Refining a minibinder against a bacterial Fe-S cluster protector protein

The target was a bacterial Fe-S cluster protector protein: MDQIQCKKCGQMSQPCQGVAYGGKLGEEIKTSICNTCWGEWMSQSVKIINELRLNLRDAYSREMLVKTMKEFLNLQTP

The starting minibinder had 77 residues: SLSEEEYQKLFEILKDEVIRRSPDLAPYIDKPNAKEIGKIFAEKLSKVLDDPKKVEEVITQFMVSIAIMKQEDEENN

The two are predicted to dock like this:
């Protein structure tokens, strides 16, 4: 209960803090991704937005961000 | 832990920046799950107020969280 096996790094570690969602993606992250790897994704997401100049008003940009997150975290493709 | 007054002030900062940068996310910021995220990011923001680079990172991370929430909501509805 206190630890999960992280799909990204493979280690038994503490689950994410600060992930609040509705839907299947949020529940998968809470049960499958450790807090450290979630923090790494958060840092990576900032770099991606800045490097690619993503506009989060644009649905295509949000779709690409979600797909990139799933690849980064080794989550199943939608 | 933040007091309610401190939380509201910090959350208003996060909310104003998200609305300014991405107005399309505005309807999602006051939803219950976004307020839950907002408490966490207000806590993060409170710890980095002296560092403009880290403040910018926290704001961007909050925007990413709201954007993903919006995208999942649209795909599931």
């Amino acid at each position: 209960m206190d630890q999960i096996q992280c799909k990204k790094c493979g280690q038994m570690s503490q689950p994410c803090q600060g992930v609040a969602y509705g839907g299947k993606l949020g529940e998968e992250i809470k049960t499958s991704i450790c807090n450290t790897c979630w923090g790494e994704w958060m840092s990576q997401s900032v770099k991606i937005i800045n490097e690619l100049r993503l506009n989060l008003r644009d649905a295509y940009s949000r779709e690409m961000l979600v797909k990139t997150m799933k690849e980064f975290l080794n989550l199943q493709t939608p | 832990s933040l007091s309610e007054e401190e939380y509201q002030k910090l959350f208003e900062i996060l909310k104003d920046e998200v609305i300014r940068r991405s107005p399309d996310l505005a309807p999602y910021i006051d939803k219950p799950n976004a307020k839950e995220i907002g408490k966490i990011f207000a806590e993060k923001l409170s710890k980095v107020l002296d560092d403009p680079k880290k403040v910018e990172e926290v704001i961007t991370q909050f925007m990413v969280s709201i954007a993903i929430m919006k995208q999942e909501d649209e795909e599931n509805n």

The site was a hydrophobic, mostly helical surface around target Met42, Val46, Ile49, Leu65, Val66 and Met69, bordered by the Gln17 to Gly22 loop and by Leu56, Arg57 and Arg62. The binder's fourth helix covered this surface, while its third met the loop. All structures and binding outcomes here were predicted computationally, not measured. Each design was built on the best so far, the incumbent, and compared with it.

The first design, D24E, Q61K and K70R, ranked far worse. Binder Gln61 had rested on target Met42 and Val46, with binder Asp24 and Lys70 near the target's arginines. No reliable pose emerged to show which substitution was responsible.

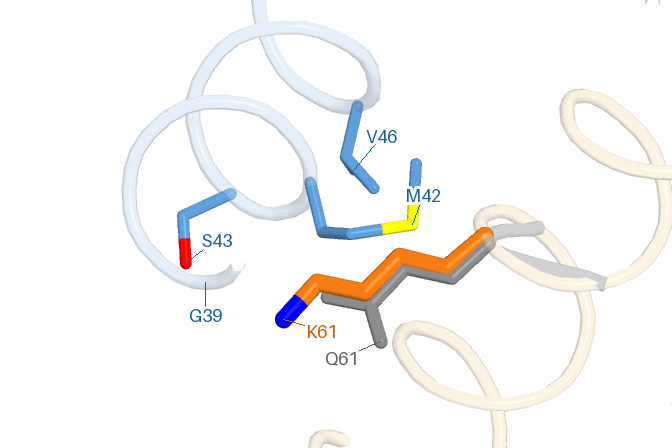
Q61K overlaid on the incumbent's pose, with the old side chain gray, the new one orange, and target residues including Met42 and Val46 blue. Only one of the repeated predictions is pictured each time, with dashes for its possible hydrogen bonds; some don't hold up in repeat predictions, and the text doesn't count them.

R21Q with K70Y left predicted binding about the same. Binder position 21 still grazed target Arg57, and the tyrosine lay against target Arg62 without the lysine's like charge. Removing that apparent repulsion brought no net benefit, and the start remained the incumbent.

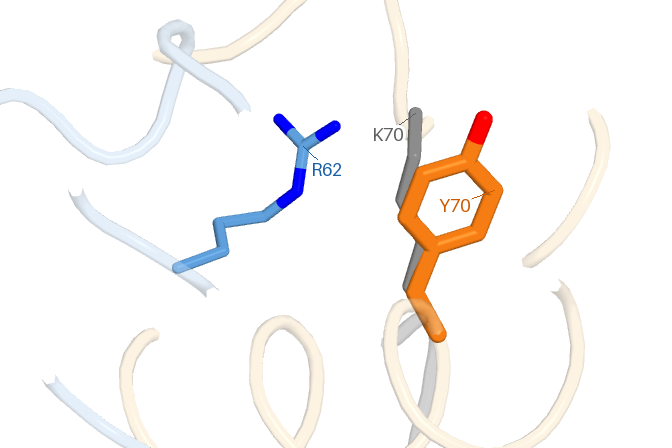
K70Y beside target Arg62.

With S22Y, T60F and I68V, predicted affinity decreased sharply. Binder Thr60 had touched target Val46, and binder Ile68 had covered target Val66 and Met69. Crowding by the new rings or lost packing at 68 was plausible, but the complex could not be modelled with confidence.

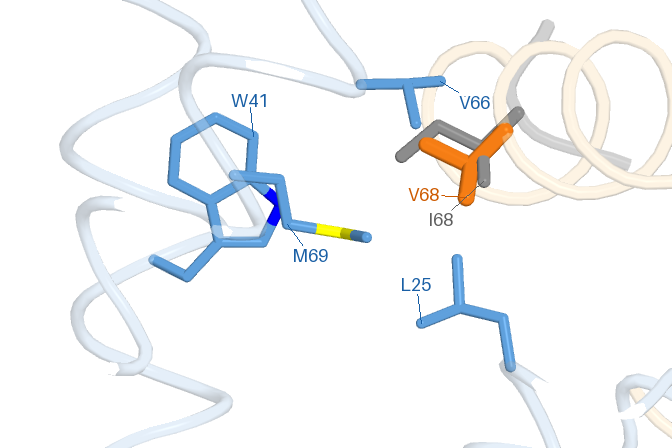
I68V near target Trp41, Val66 and Met69.

E56D, Q61K and S65Q ranked better and became the incumbent. Where serine had only brushed target Met42, binder Gln65 packed against it and hydrogen bonded to the backbone of target Gly18 and Ala20. An amide with that reach suits an exposed loop backbone, making it the likeliest contributor, though it was not isolated. Binder Lys61 kept the old contacts, and Asp56 had no steady partner.

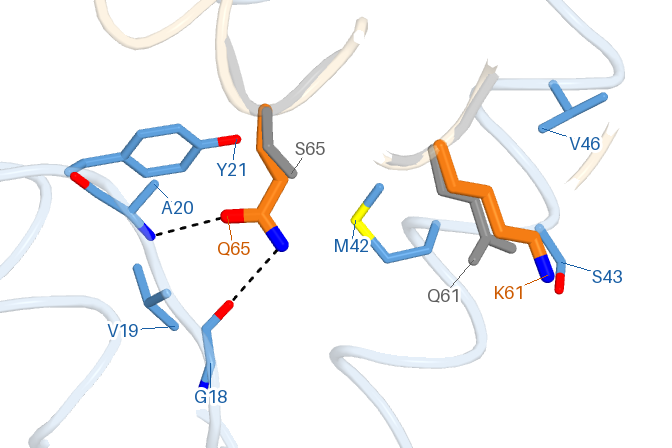
S65Q and Q61K with target Gly18, Ala20, Met42 and Val46.

I37A, M63Q and Q65M were predicted to diminish binding greatly, and gave no dependable pose. They shortened a side chain on the target loop, put a polar group by target Leu56, and removed the amide at binder position 65. Any of these could have contributed.

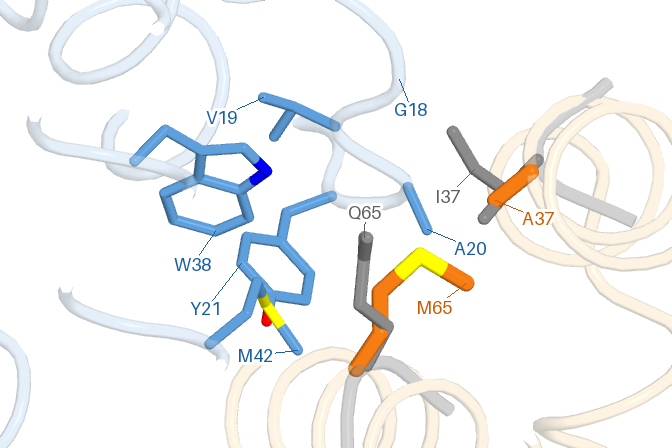
Q65M and I37A overlaid on the incumbent's pose, near target Gly18, Ala20 and Met42.

I37A, I40V and K70R ranked level with the incumbent and were not kept. Binder Ala37 still touched target Gly18 and Ala20, though no longer Val19, and binder Val40 met target Gly18. The loop seemed to tolerate smaller neighbours, while arginine preserved the like charge beside target Arg62.

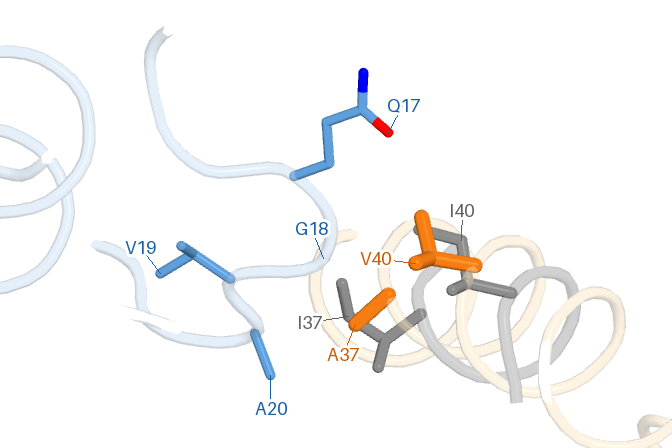
I37A and I40V along target Gln17 to Ala20.

Predicted affinity was essentially unchanged by M69L, K70Q and Q71W, so the incumbent stayed. The tryptophan covered target Arg62, Glu63 and Val66 as glutamine had, but without the hydrogen bond to Arg62. Binder Leu69 reached target Tyr21, and position 70 lost its charge. These changes either mattered little or cancelled.

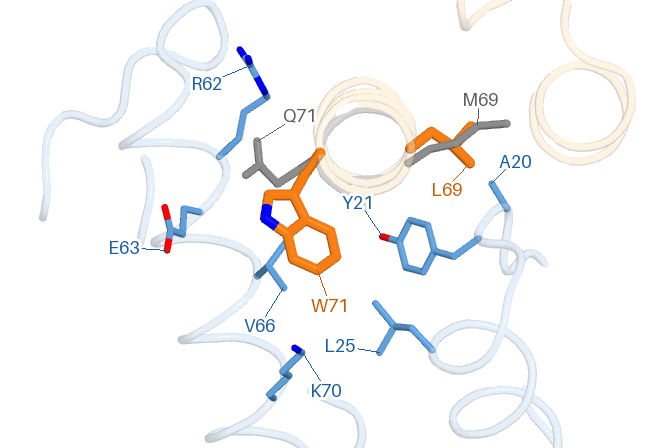
Q71W and M69L with target Tyr21, Arg62, Glu63 and Val66.

Q65W, A67Y and Q71V ranked far worse. Binder Ala67 had sat against target Leu56 and Arg62, where tyrosine may not have fitted, and tryptophan removed the amide that bonded to the target loop. Without a credible pose, both explanations remained conjecture.

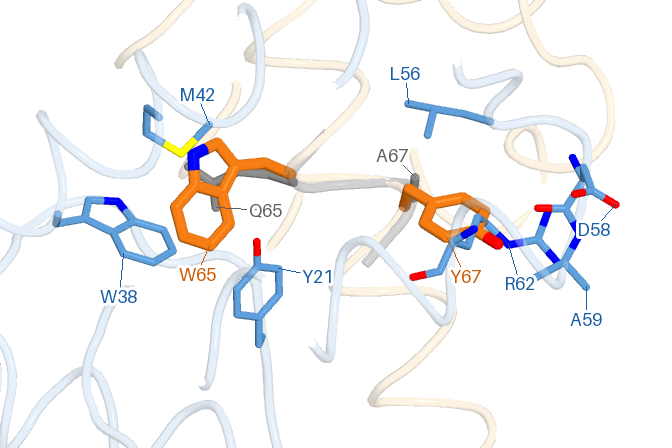
Q65W and A67Y overlaid on the incumbent's pose, near target Met42, Leu56 and Arg62.

For N33M with K70Y, predicted binding was weaker. Methionine reached target Tyr21 but gave up the asparagine's hydrogen bond to the target Ala20 backbone, and the new tyrosine found no steady partner. Binder Gln65 also lost its bonds to the loop, which may have been the greater cost.

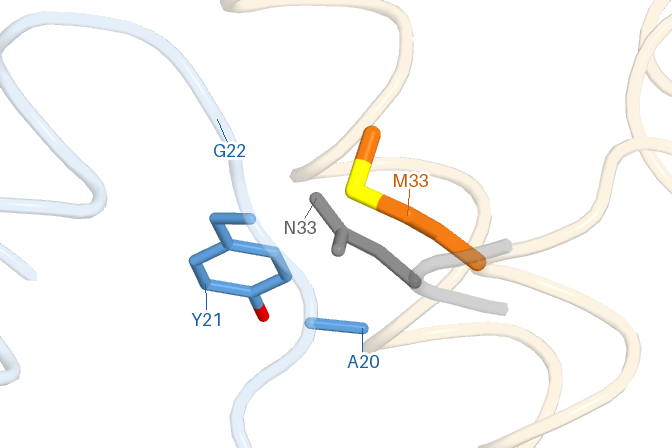
N33M beside target Ala20, Tyr21 and Gly22.

V64I, Q65S and I68F decreased predicted affinity. Binder Ile64 traded target Leu65 for Val46 and Ile49, and binder Phe68 added target Trp41. Serine, however, no longer bonded to the target loop, and the extra hydrophobic contact apparently did not compensate.

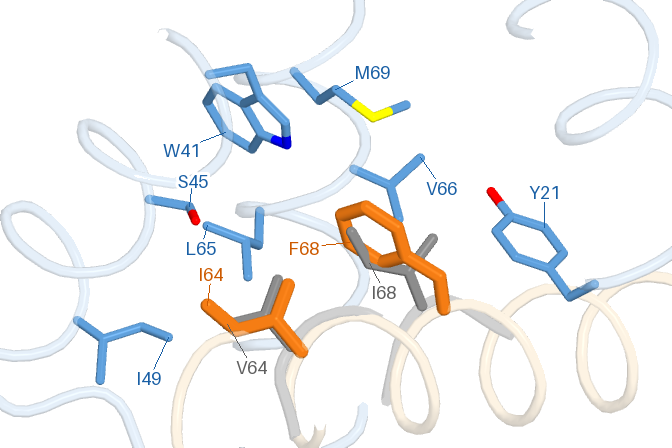
I68F and V64I among target Trp41, Ile49, Leu65 and Met69.

The design carrying K9R, K31R and Q65M ranked worse. Neither binder position 9 nor 31 engaged the target, which pointed to position 65. Methionine there lay against target Val19, Trp38 and Met42 but could not replace the amide's backbone hydrogen bonds, suggesting that these mattered more than added hydrophobic surface.

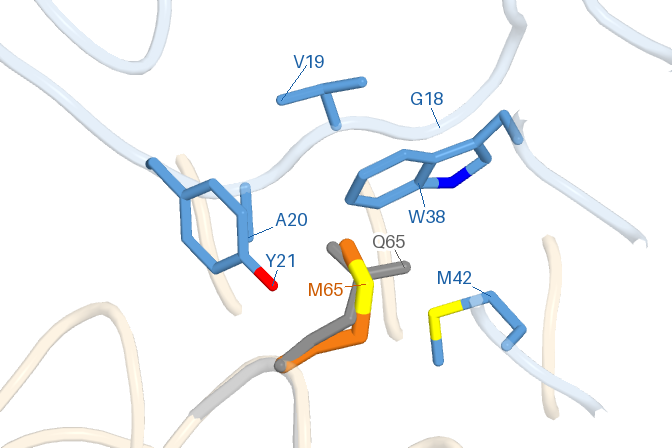
Q65M near target Gly18, Val19, Ala20, Trp38 and Met42.

I37A with M63H was predicted to boost binding, and both were carried forward. Histidine kept the methionine's contact with target Leu56. With the smaller Ala37, binder Ile40 settled onto target Gln17 and Gly18, although binder Asn33 lost its hydrogen bond. A closer fit to the loop was possible, but I37A had also appeared in a neutral design, so the credit stayed uncertain.

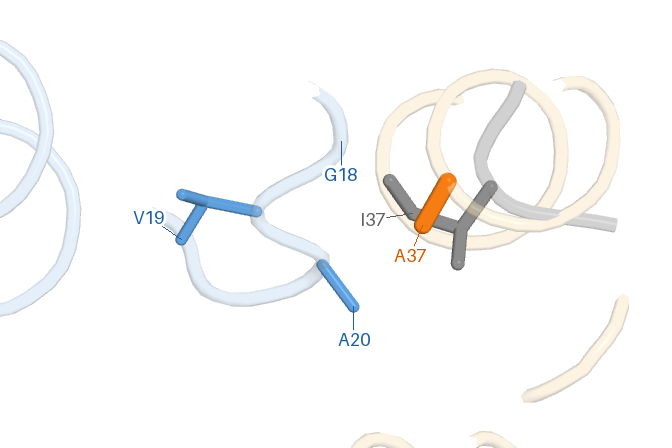
I37A against target Gly18, Val19 and Ala20.

Predicted binding was far weaker with I40N, K61V and V64F. Binder Phe64 reached target Trp41, Ile49, Leu56 and Leu65, but binder Ala67 lost target Leu56 and binder Ile68 lost target Met69, as though the ring had displaced the helix. Asparagine also gave up target Gln17, while the new valine kept the lysine's partners.

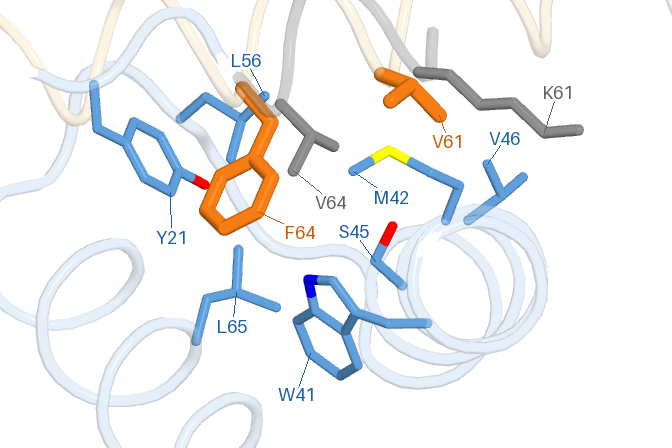
V64F and K61V among target Trp41, Met42, Val46 and Leu56.

N33L, I40V and F41L increased predicted affinity, giving a new incumbent. Binder Asn33 had by then only been touching target Ala20, and leucine added target Tyr21, a suitable partner for a nonpolar side chain. Binder Val40 retained the loop contacts and Leu41 made no steady ones. Position 33 offered the most visible explanation, but was not tested alone.

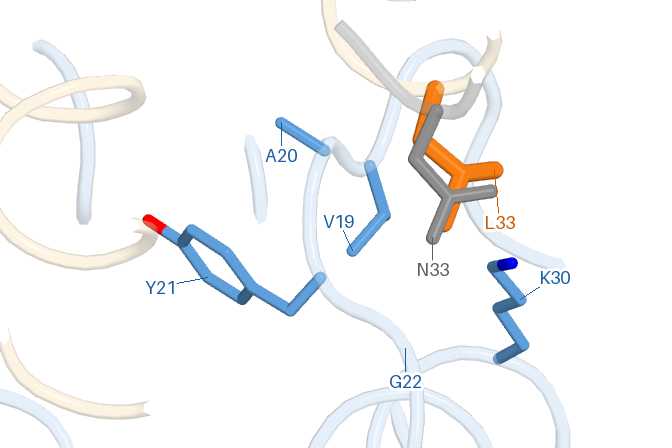
N33L near target Ala20, Tyr21 and Lys30.

Y7F, I66M and M69A ranked better and were adopted. Binder Ala69 nestled against target Tyr21, which methionine had only skimmed, perhaps because a small side chain allowed a closer approach. Binder Met66 scarcely reached target Ala20 and Phe7 stayed off the interface, so the contacts explained the gain only partly.

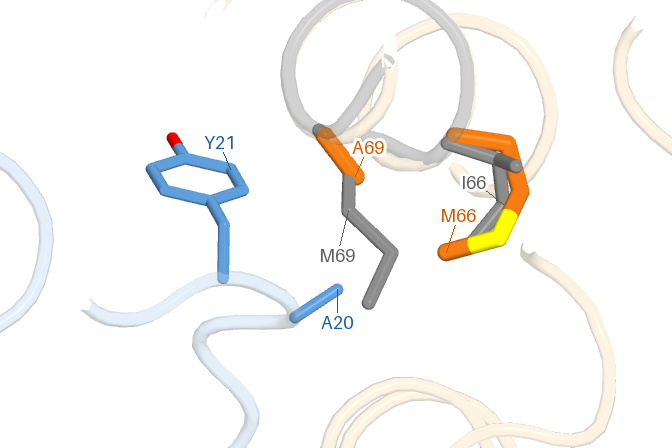
M69A and I66M beside target Ala20 and Tyr21.

A34W with I68F decreased predicted affinity greatly. Tryptophan leaned on target Ala20, and phenylalanine added target Trp41 to the isoleucine's partners, but binder Ala69 lost target Tyr21. The added bulk may have disturbed an already close fit.

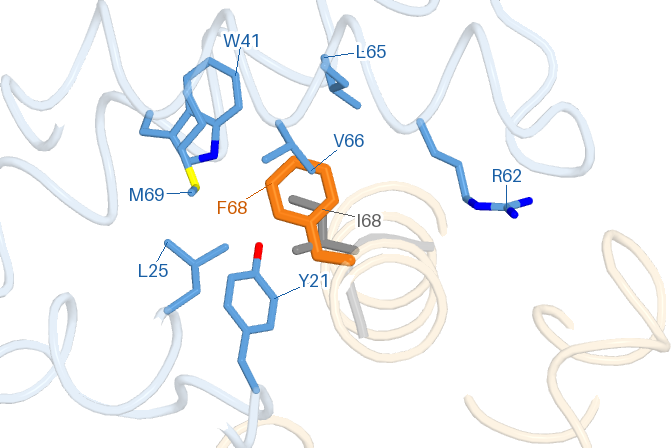
I68F among target Tyr21, Trp41, Leu65, Val66 and Met69.

E36Q, V64M and I68F ranked far worse. Binder position 36 remained marginal, while Met64 exchanged target Ser45 and Leu65 for Met42, and the phenylalanine again reached target Trp41. Further along, binder Gln71 and Glu72 lost target Val66 and Leu25, respectively, consistent with larger central residues unseating the helix's end.

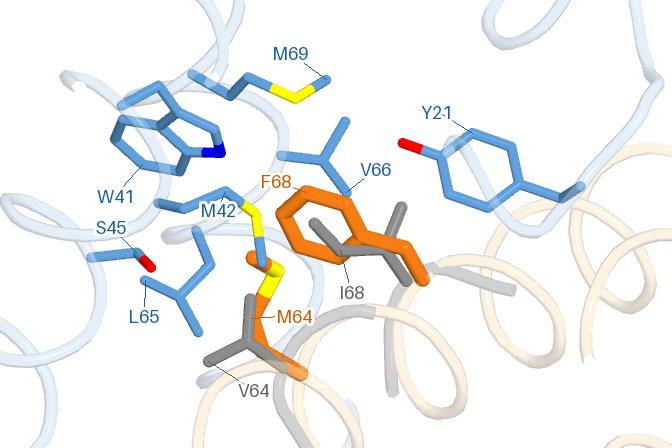
I68F and V64M with target Trp41, Met42, Ser45 and Leu65.

With A34G, A69M and K70L, predicted binding was much weaker, and no trustworthy pose was found. Glycine may have loosened the binder's third helix, and methionine replaced the alanine that had fitted against target Tyr21. Removing the positive charge beside target Arg62 did not rescue the design.

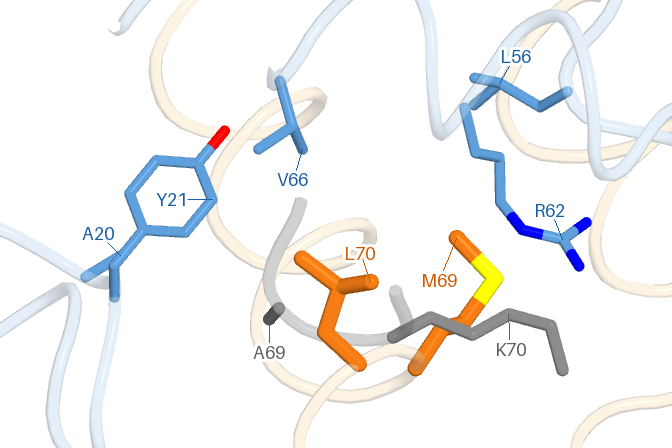
K70L and A69M overlaid on the incumbent's pose, near target Tyr21 and Arg62.

L33Y, V64M and K70G were predicted to diminish binding sharply. Tyrosine added target Gly22, and methionine gained target Trp41 and Met42 but lost Leu65. Glycine left target Arg62, which also lost its salt bridge to binder Glu74, and binder Ala67 came off target Leu56. Bulk at 64 and a more flexible helix were both plausible causes.

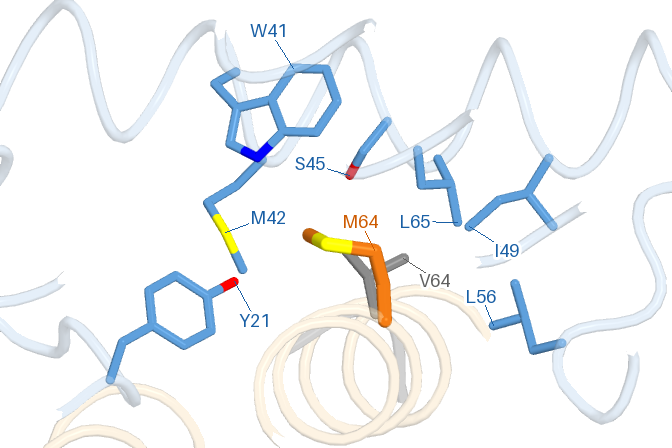
V64M among target Trp41, Met42, Ile49 and Leu65.

The best design overall was the one completed by Y7F, I66M and M69A, which also carried N33L, I37A, I40V, F41L, E56D, Q61K, M63H and S65Q. It ranked far better than the start and had a confidently predicted interface: SLSEEEFQKLFEILKDEVIRRSPDLAPYIDKPLAKEAGKVLAEKLSKVLDDPKKVDEVITKFHVQMAIAKQEDEENN

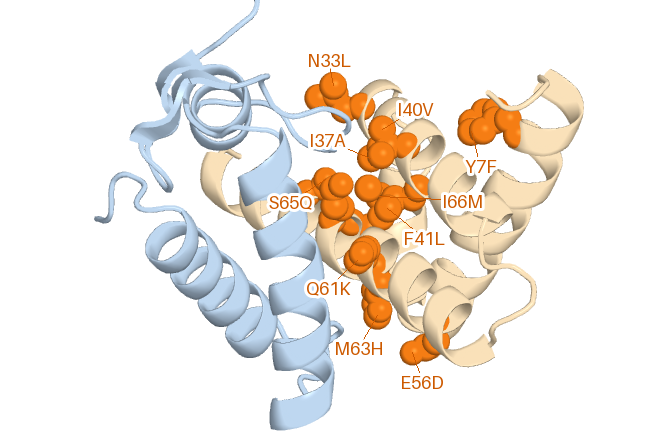
The final complex, with the target pale blue, the binder pale orange and side chains that differ from the start as orange spheres.

Taken together, the predictions favored a fourth helix with modest nonpolar side chains at its centre: binder Val64 on target Ser45, Ile49 and Leu65, binder Ala67 on target Leu56, and binder Ile68 on target Tyr21, Leu65, Val66 and Met69. They favored glutamine at binder position 65 to hydrogen bond to the target loop's backbone, with binder Leu33, Ala37, Val40 and Ala69 fitting around that loop. Binder Lys61 and His63 flanked the centre, and binder Asp24 and Glu74 formed salt bridges with target Arg62, although no design that neutralized binder Lys70 ranked better. The things to avoid were replacing binder Gln65, enlarging positions 64, 67 or 68, and putting glycine in the contacting helices. Every design that did so ranked worse, though always with other substitutions alongside.